Client: My target is a carboxymuconolactone decarboxylase family protein from the Terrabacteria group: MPSRTLFLMYLRASQINGDSACVELHSRNAMAAGESKERVLAVSAWREANGFDAAERAALALSEAVTRLSDQDNPVSDEIFDEAARHFDETALATLIAGIATANLWNRFNVSTRQLPAGPAAK

The starting minibinder is: LYKIIGAIMVGVLIAIIAEFVKAGAPEQAVLVTETFAEQAKEQMERNGVPTESVDYVLQAIDAIKNGKSDDEVLELLEKAKDAINN

Predicted complex (target, then binder):
């Protein structure tokens, strides 16, 4: 599976969790991997944006669901999981799930320790 | 505070890489961990924490990317663990 997809998932989780350091990091890594700035900017509203294909939409939906576990009953519904499984085989799914779980852990560390983005003016 | 948080982050990365390597999926270890190792290093630097431990993690990731043996990768992870205690 492409690393660009993982960076989009990590970016979305970081936006939801309010981790500005990882929003900057994952945006930068996505663009270094070939994403346009327009696509990176669209991630926060991906449902309403053009240009994300079915596999990317499945990954983004999974990322949101895993990040918002406490926000609703049955947050990773059969619909969300089965759509991801349609596009990603078992090894890729494990990679996506491990990656998004790790991103959420980093978000919690960064937010709780008040880490800031590296940025061009890191002063 | 960040010396402890950084050590925990490095420890988590070591565990993830080791488990993917043992499962015969070292390329997946890179996919899951590389960006987080880079972020941990950046934040350790900004917080004035020595980066030797995370540098060994990045070397282990690079070893996987260059096709090194599982034993070489696991040895680098042991060096990362030892460096946490510095």
């Amino acid at each position: 599976m492409p690393s660009r997809t993982l960076f989009l998932m990590y970016l979305r989780a970081s936006q939801i969790n309010g981790d500005s350091a990882c929003v900057e990091l994952h945006s930068r890594n996505a663009m270094a991997a070939g994403e346009s700035k327009e696509r990176v900017l669209a991630v926060s509203a991906w449902r309403e944006a053009n240009g994300f294909d079915a596999a990317e939409r499945a990954a983004l939906a999974l990322s949101e669901a895993v990040t918002r576990l406490s926000d609703q009953d049955n947050p990773v519904s059969d619909e969300i999981f089965d759509e991801a499984a349609r596009h990603f085989d078992e090894t890729a799914l494990a990679t996506l799930i491990a990656g998004i779980a790790t991103a959420n852990l980093w978000n919690r560390f960064n937010v709780s320790t008040r880490q800031l983005p590296a940025g061009p003016a890191a002063k | 505070l960040y010396k402890i948080i950084g050590a925990i982050m490095v420890g988590v990365l070591i565990a993830i890489i080791a488990e993917f390597v043992k499962a015969g999926a070292p390329e997946q270890a890179v996919l899951v961990t590389e960006t987080f190792a880079e972020q941990a290093k950046e934040q350790m630097e900004r917080n004035g924490v020595p980066t030797e431990s995370v540098d060994y993690v990045l070397q282990a990731i690079d070893a996987i990317k260059n096709g090194k043996s599982d034993d070489e990768v696991l040895e680098l992870l042991e060096k990362a663990k030892d460096a946490i205690n510095n």

What does the site look like?

Consultant: It is mostly helical. The binder's first helix lies against target L105, W106 and F109. Its second helix also meets W106, covers target Y10, H26 and T102, and reaches the target loop around L116. All structures here are computed rather than measured, as is each effect on binding, which reflects how a prediction rates the interface.

Client: Round 1 pairs Q28T with R46W. What happens?

Consultant: The pair ranks far lower than the start, which stays the reference. Binder Q28 normally rests against target T91 and T95, while R46 hydrogen-bonds to the backbone of target L116 and P117. The variant has no reliable placement, and neither mutation can be singled out.

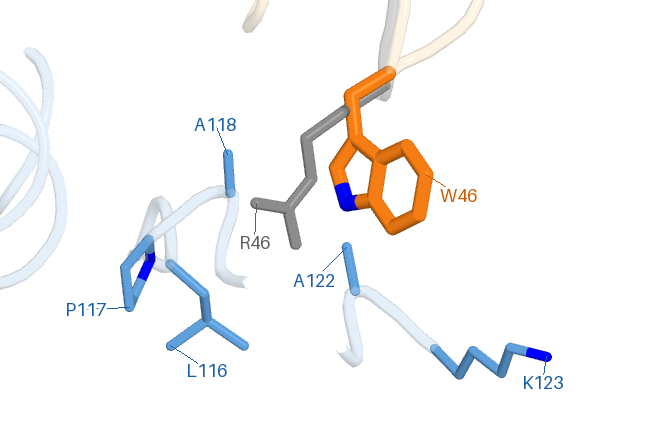
R46W overlaid on the earlier pose near target L116, P117 and A118, with the old side chain gray, the new one orange and target residues blue. These views use one predicted model apiece and draw its polar contacts as dashes; the description keeps to bonds found in a majority of the models.

Client: What about M9K, in the first helix?

Consultant: The predicted effect is positive, and this becomes the reference. Lysine keeps methionine's contacts with target W106 and F109 and adds a hydrogen bond to N110. Its long hydrocarbon stem probably suits the aromatic rings while its amine reaches a polar partner.

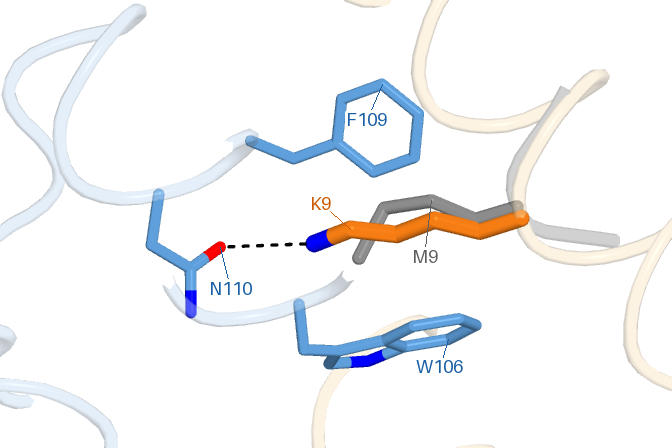
M9K with target W106, F109 and N110.

Client: And L13K with F20E?

Consultant: Predicted affinity is far lower. In the reference, binder L13 touches target W106 and binder F20 touches target A98, but the variant cannot be placed with confidence. Putting charges at two nonpolar contacts is a plausible cause, though their separate costs are unknown.

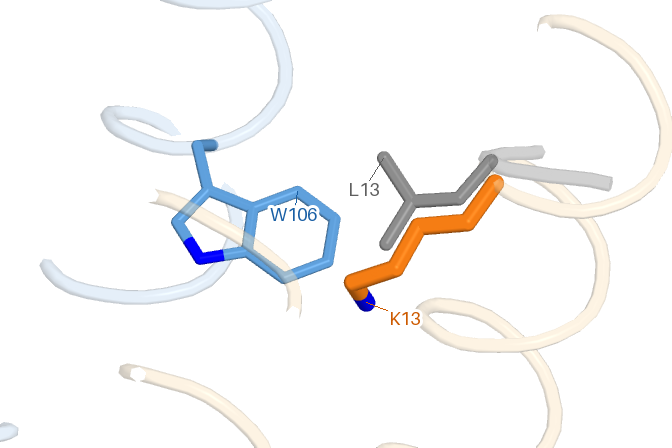
L13K beside target W106.

Client: How does R46H fare in round 4?

Consultant: It is predicted to be neutral, so the reference stands. Arginine touches target L116 and hydrogen-bonds to the P117 backbone, whereas histidine makes no lasting contact. Those loop contacts therefore seem dispensable.

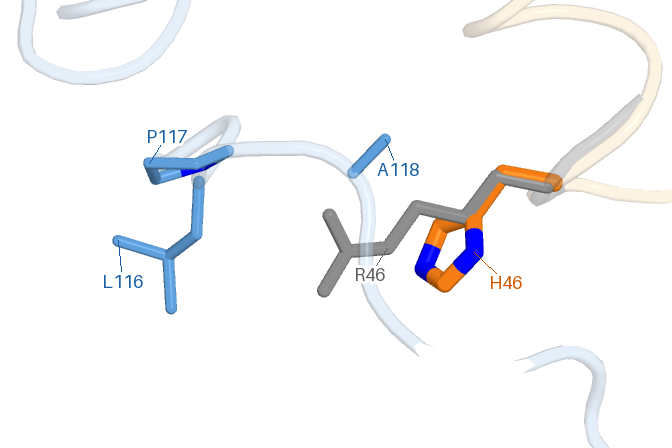
R46H near target L116, P117 and A118.

Client: What does I5H do?

Consultant: It is inferior by the score. Histidine keeps isoleucine's contact with target F109 and adds T113. Elsewhere, binder Q28 trades its hydrogen bond to target T95 for packing, and binder L31 loses target L6 and Y10. A polar ring may suit F109 less well than an aliphatic side chain does.

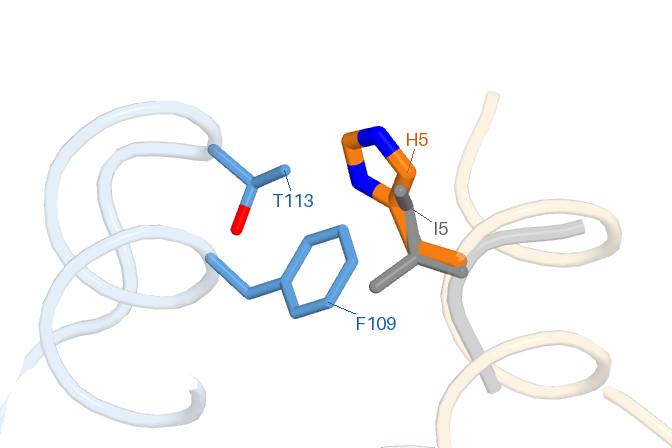
I5H with target F109 and T113.

Client: And L13V?

Consultant: It ranks about level and is not kept. Valine still touches target W106, so a smaller hydrophobic residue appears adequate. Binder Q28 and L31 change just as in the previous round, which suggests those shifts do not explain the I5H penalty.

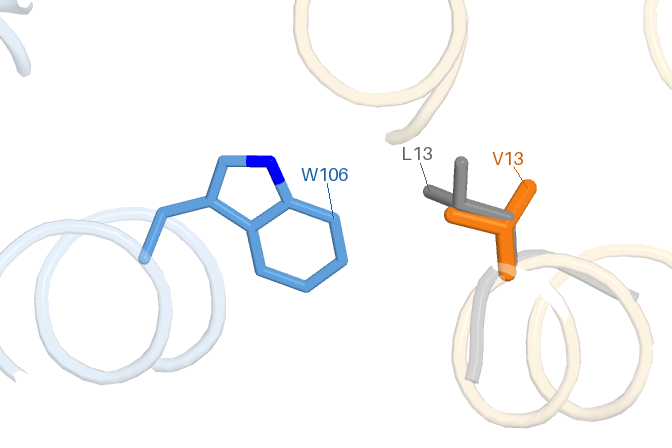
L13V beside target W106.

Client: Round 7 is F20Y. What is the result?

Consultant: Predicted affinity is essentially unchanged, and F20 stays. Contact with target A98 gives way to a hydrogen bond with T95, possibly an even trade.

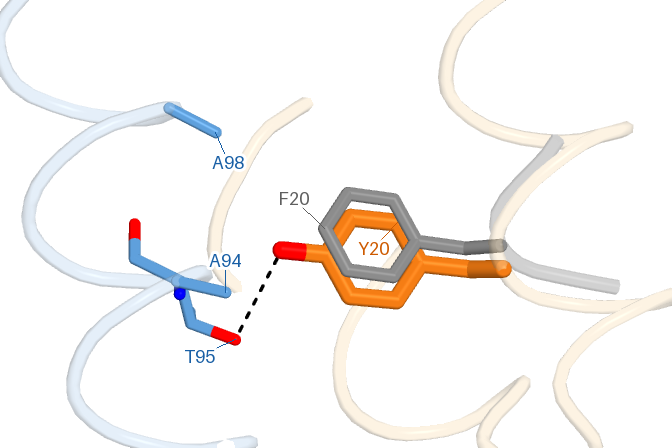
F20Y with target A94, T95 and A98.

Client: What about N86Q, at the binder's C-terminus?

Consultant: The predicted effect is neutral, so it is left out. Neither amide holds a contact with the target. Binder R46 shifts its packing from target L116 to A118, with no apparent consequence.

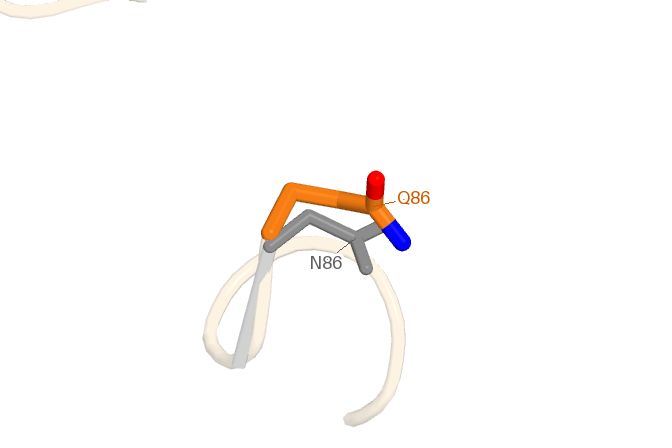
N86Q, with no target residue close enough to draw.

Client: How do T35S and V49E do together?

Consultant: They rank higher, and both join K9 in the reference. Binder T35 sits against target F7, Y10 and H26 and hydrogen-bonds to N29, while serine only grazes that patch. Binder V32 gains target G99, and binder E38 gains target L25 and a salt bridge to R28, although binder N47 loses its hydrogen bond to target Q115. The smaller serine may let the second helix settle more closely. Loop position 49 has no steady contact either way, but its contribution cannot be excluded.

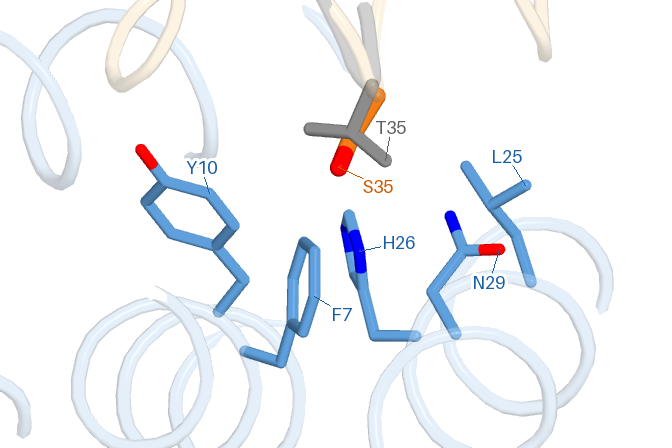
T35S with target F7, Y10, L25, H26 and N29.

Client: Round 10 combines Y2N and K9L. What follows?

Consultant: The predicted effect is strongly negative. Binder Y2 normally touches target T113, and K9 spans target W106, F109 and N110. Asparagine removes an aromatic ring and leucine removes an amine, but with no dependable pose, this round cannot apportion the loss.

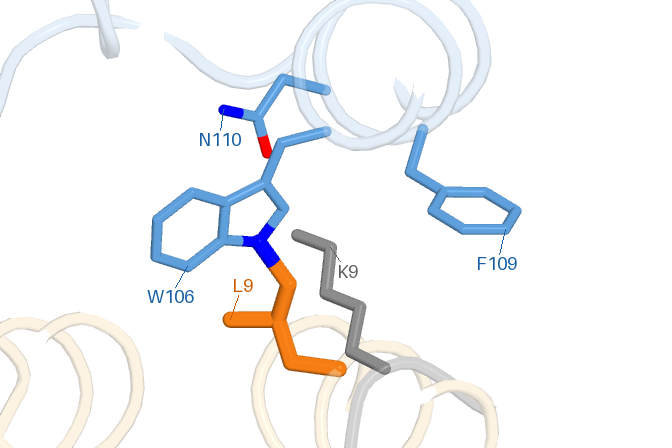
K9L with target W106, F109 and N110.

Client: And K9T with R46W?

Consultant: That variant is far inferior by the score, and its placement is uncertain. Threonine is probably too short to match lysine's reach to target N110, and tryptophan may be too bulky beside target L116 and P117. Either mutation could be responsible.

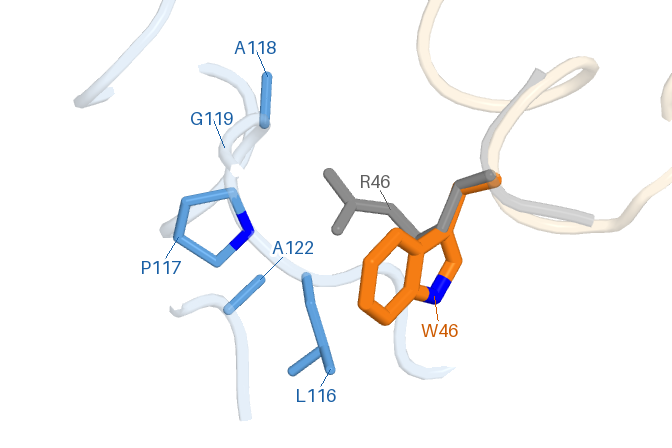
R46W overlaid on the earlier pose near target L116, P117, A118 and G119.

Client: What about F36V with R46L, both in the second helix?

Consultant: They are predicted to be deleterious. Binder F36 nestles among target Y10, H26, T102, A103 and W106, and valine retains only W106. Binder L46 touches target A118 in place of arginine's backbone hydrogen bonds, and binder F20 loses target A98. Since R46H gives up loop contacts at no evident cost, the missing ring is the likelier cause.

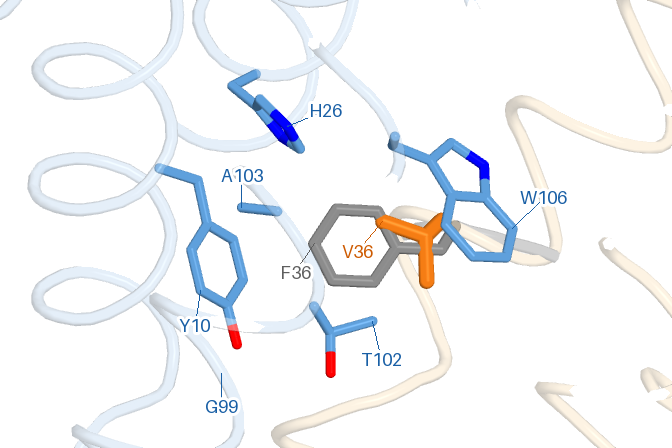
F36V with target Y10, H26, T102, A103 and W106.

Client: How does R46Q compare?

Consultant: It ranks about the same, and arginine stays. Glutamine keeps the hydrogen bond to the target P117 backbone but lets go of L116, again suggesting that this position needs no positive charge.

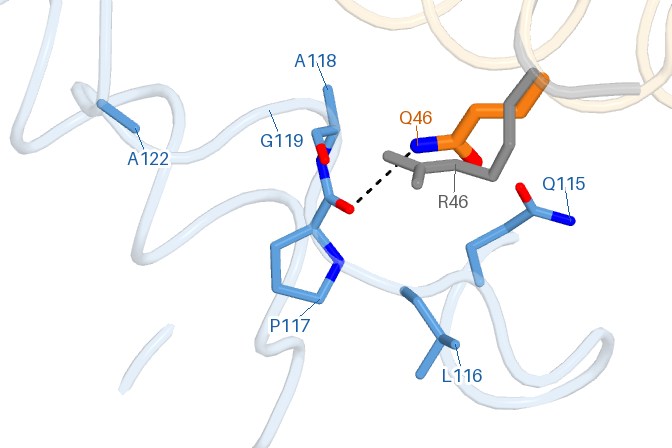
R46Q near target Q115, L116, P117 and A118.

Client: Round 14 brings V12G and L31V. What happens?

Consultant: Predicted affinity falls sharply. Glycine loses valine's contacts with target L105 and W106 and may also loosen the helix. Binder V31 keeps target S3 and L6 but loses T95 and the backbone hydrogen bond to Y10. Binder E38 also disengages, while binder S35 and Q43 gain hydrogen bonds to target N29 and N110, respectively. These apparently cannot make up for the losses.

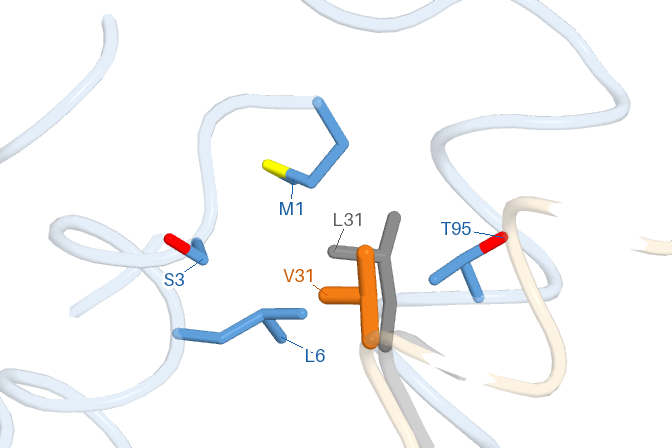
L31V with target M1, S3, L6 and T95.

Client: And K41R?

Consultant: It is predicted to be neutral and is not carried forward. Neither side chain steadily engages the target. Binder E42 no longer sits near the like-charged target E24, and binder R46 loses its hydrogen bond to target L116. These changes may cancel or simply matter little.

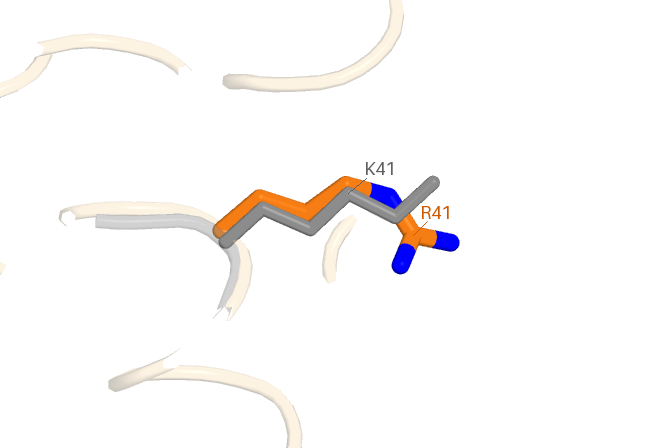
K41R, with no target residue close enough to draw.

Client: What does S35L do?

Consultant: It ranks lower. Leucine presses against target F7 and N29, which serine merely brushes. Binder E38 loses target L25 and R28, and the hydrogen bond to target N110 passes from binder K9 to Q43. E38 lacks those same contacts with threonine at 35, so bulk here may hold the helix away.

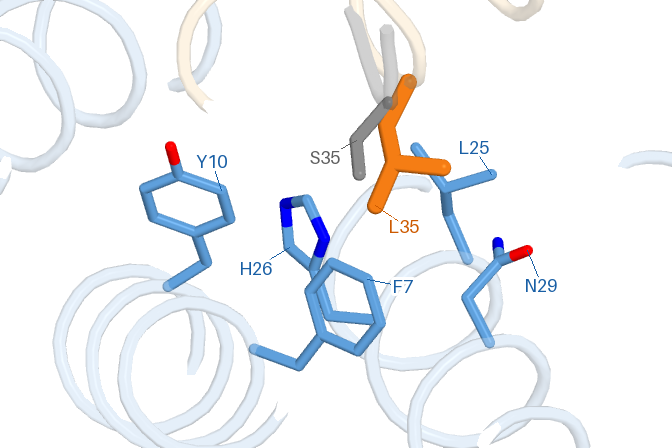
S35L with target F7, Y10, L25, H26 and N29.

Client: How about L31P with F36L?

Consultant: The pair is predicted to be strongly deleterious. Proline loses target S3 and T95 and could distort the helix. Leucine at 36 reaches only target T102 and W106, apparently underfilling the pocket. Binder I16 gains target T102, but binder V32 loses target A98 and binder E38 loses target L25 and R28. The two mutations' effects cannot be separated.

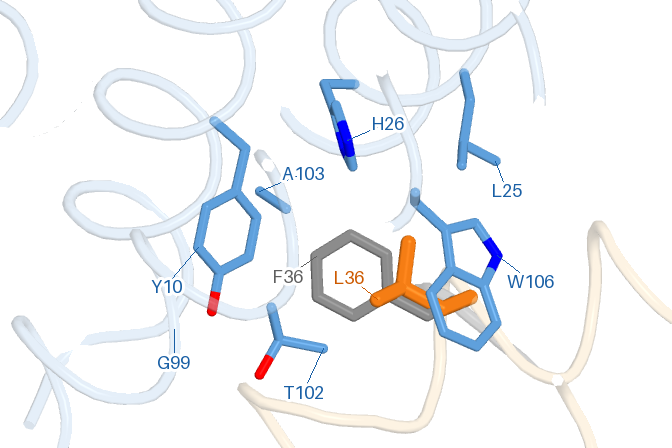
F36L with target Y10, H26, T102, A103 and W106.

Client: And K9L alone?

Consultant: It ranks far lower, with no trustworthy pose, so it could account for round 10 without Y2N. Losing the hydrogen bond to target N110 is unlikely to be the whole story, because the starting methionine lacks it too. Branched leucine may fit poorly between target W106 and F109, where flexible, unbranched chains are accommodated.

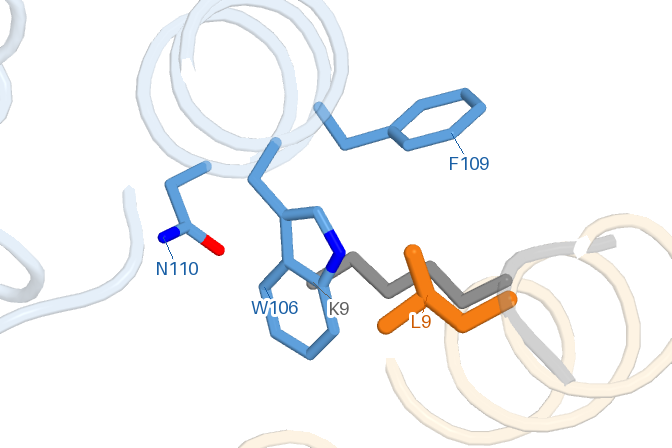
K9L with target W106, F109 and N110.

Client: Which design comes out best overall?

Consultant: The round 9 reference, carrying M9K, T35S and V49E. It ranks far higher than the start and has a confidently predicted interface: LYKIIGAIKVGVLIAIIAEFVKAGAPEQAVLVTESFAEQAKEQMERNGEPTESVDYVLQAIDAIKNGKSDDEVLELLEKAKDAINN

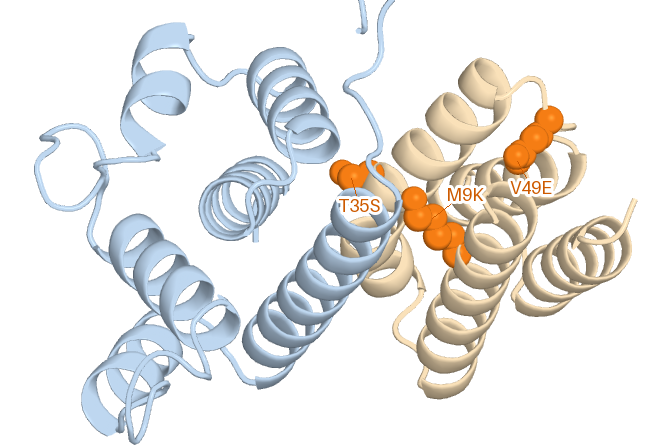
The whole final complex, with the target pale blue, the binder pale orange and side chains that differ from the start as orange spheres.

Client: So what does this target want from a binder?

Consultant: The predictions favor nonpolar cover for target L105, W106 and F109, supplied by binder I5, I8, V12 and L13, with valine also tolerated at 13. The clearest single preference is lysine at binder position 9, which lies along the rings and reaches target N110.

On the binder's second helix, they favor a large aromatic at 36, leucine at 31 and a small residue at 35, which seems to let E38 pair with target R28. The evidence for positions 12, 31 and 36 comes only from paired mutations. Binder positions 20, 41 and 86 accept conservative changes, and 46 accepts histidine or glutamine.

The predictions disfavor leucine at 9 or 35 and histidine at 5. Less certainly, they argue against charges at 13 and 20, tryptophan at 46, and glycine or proline in the contacting helices.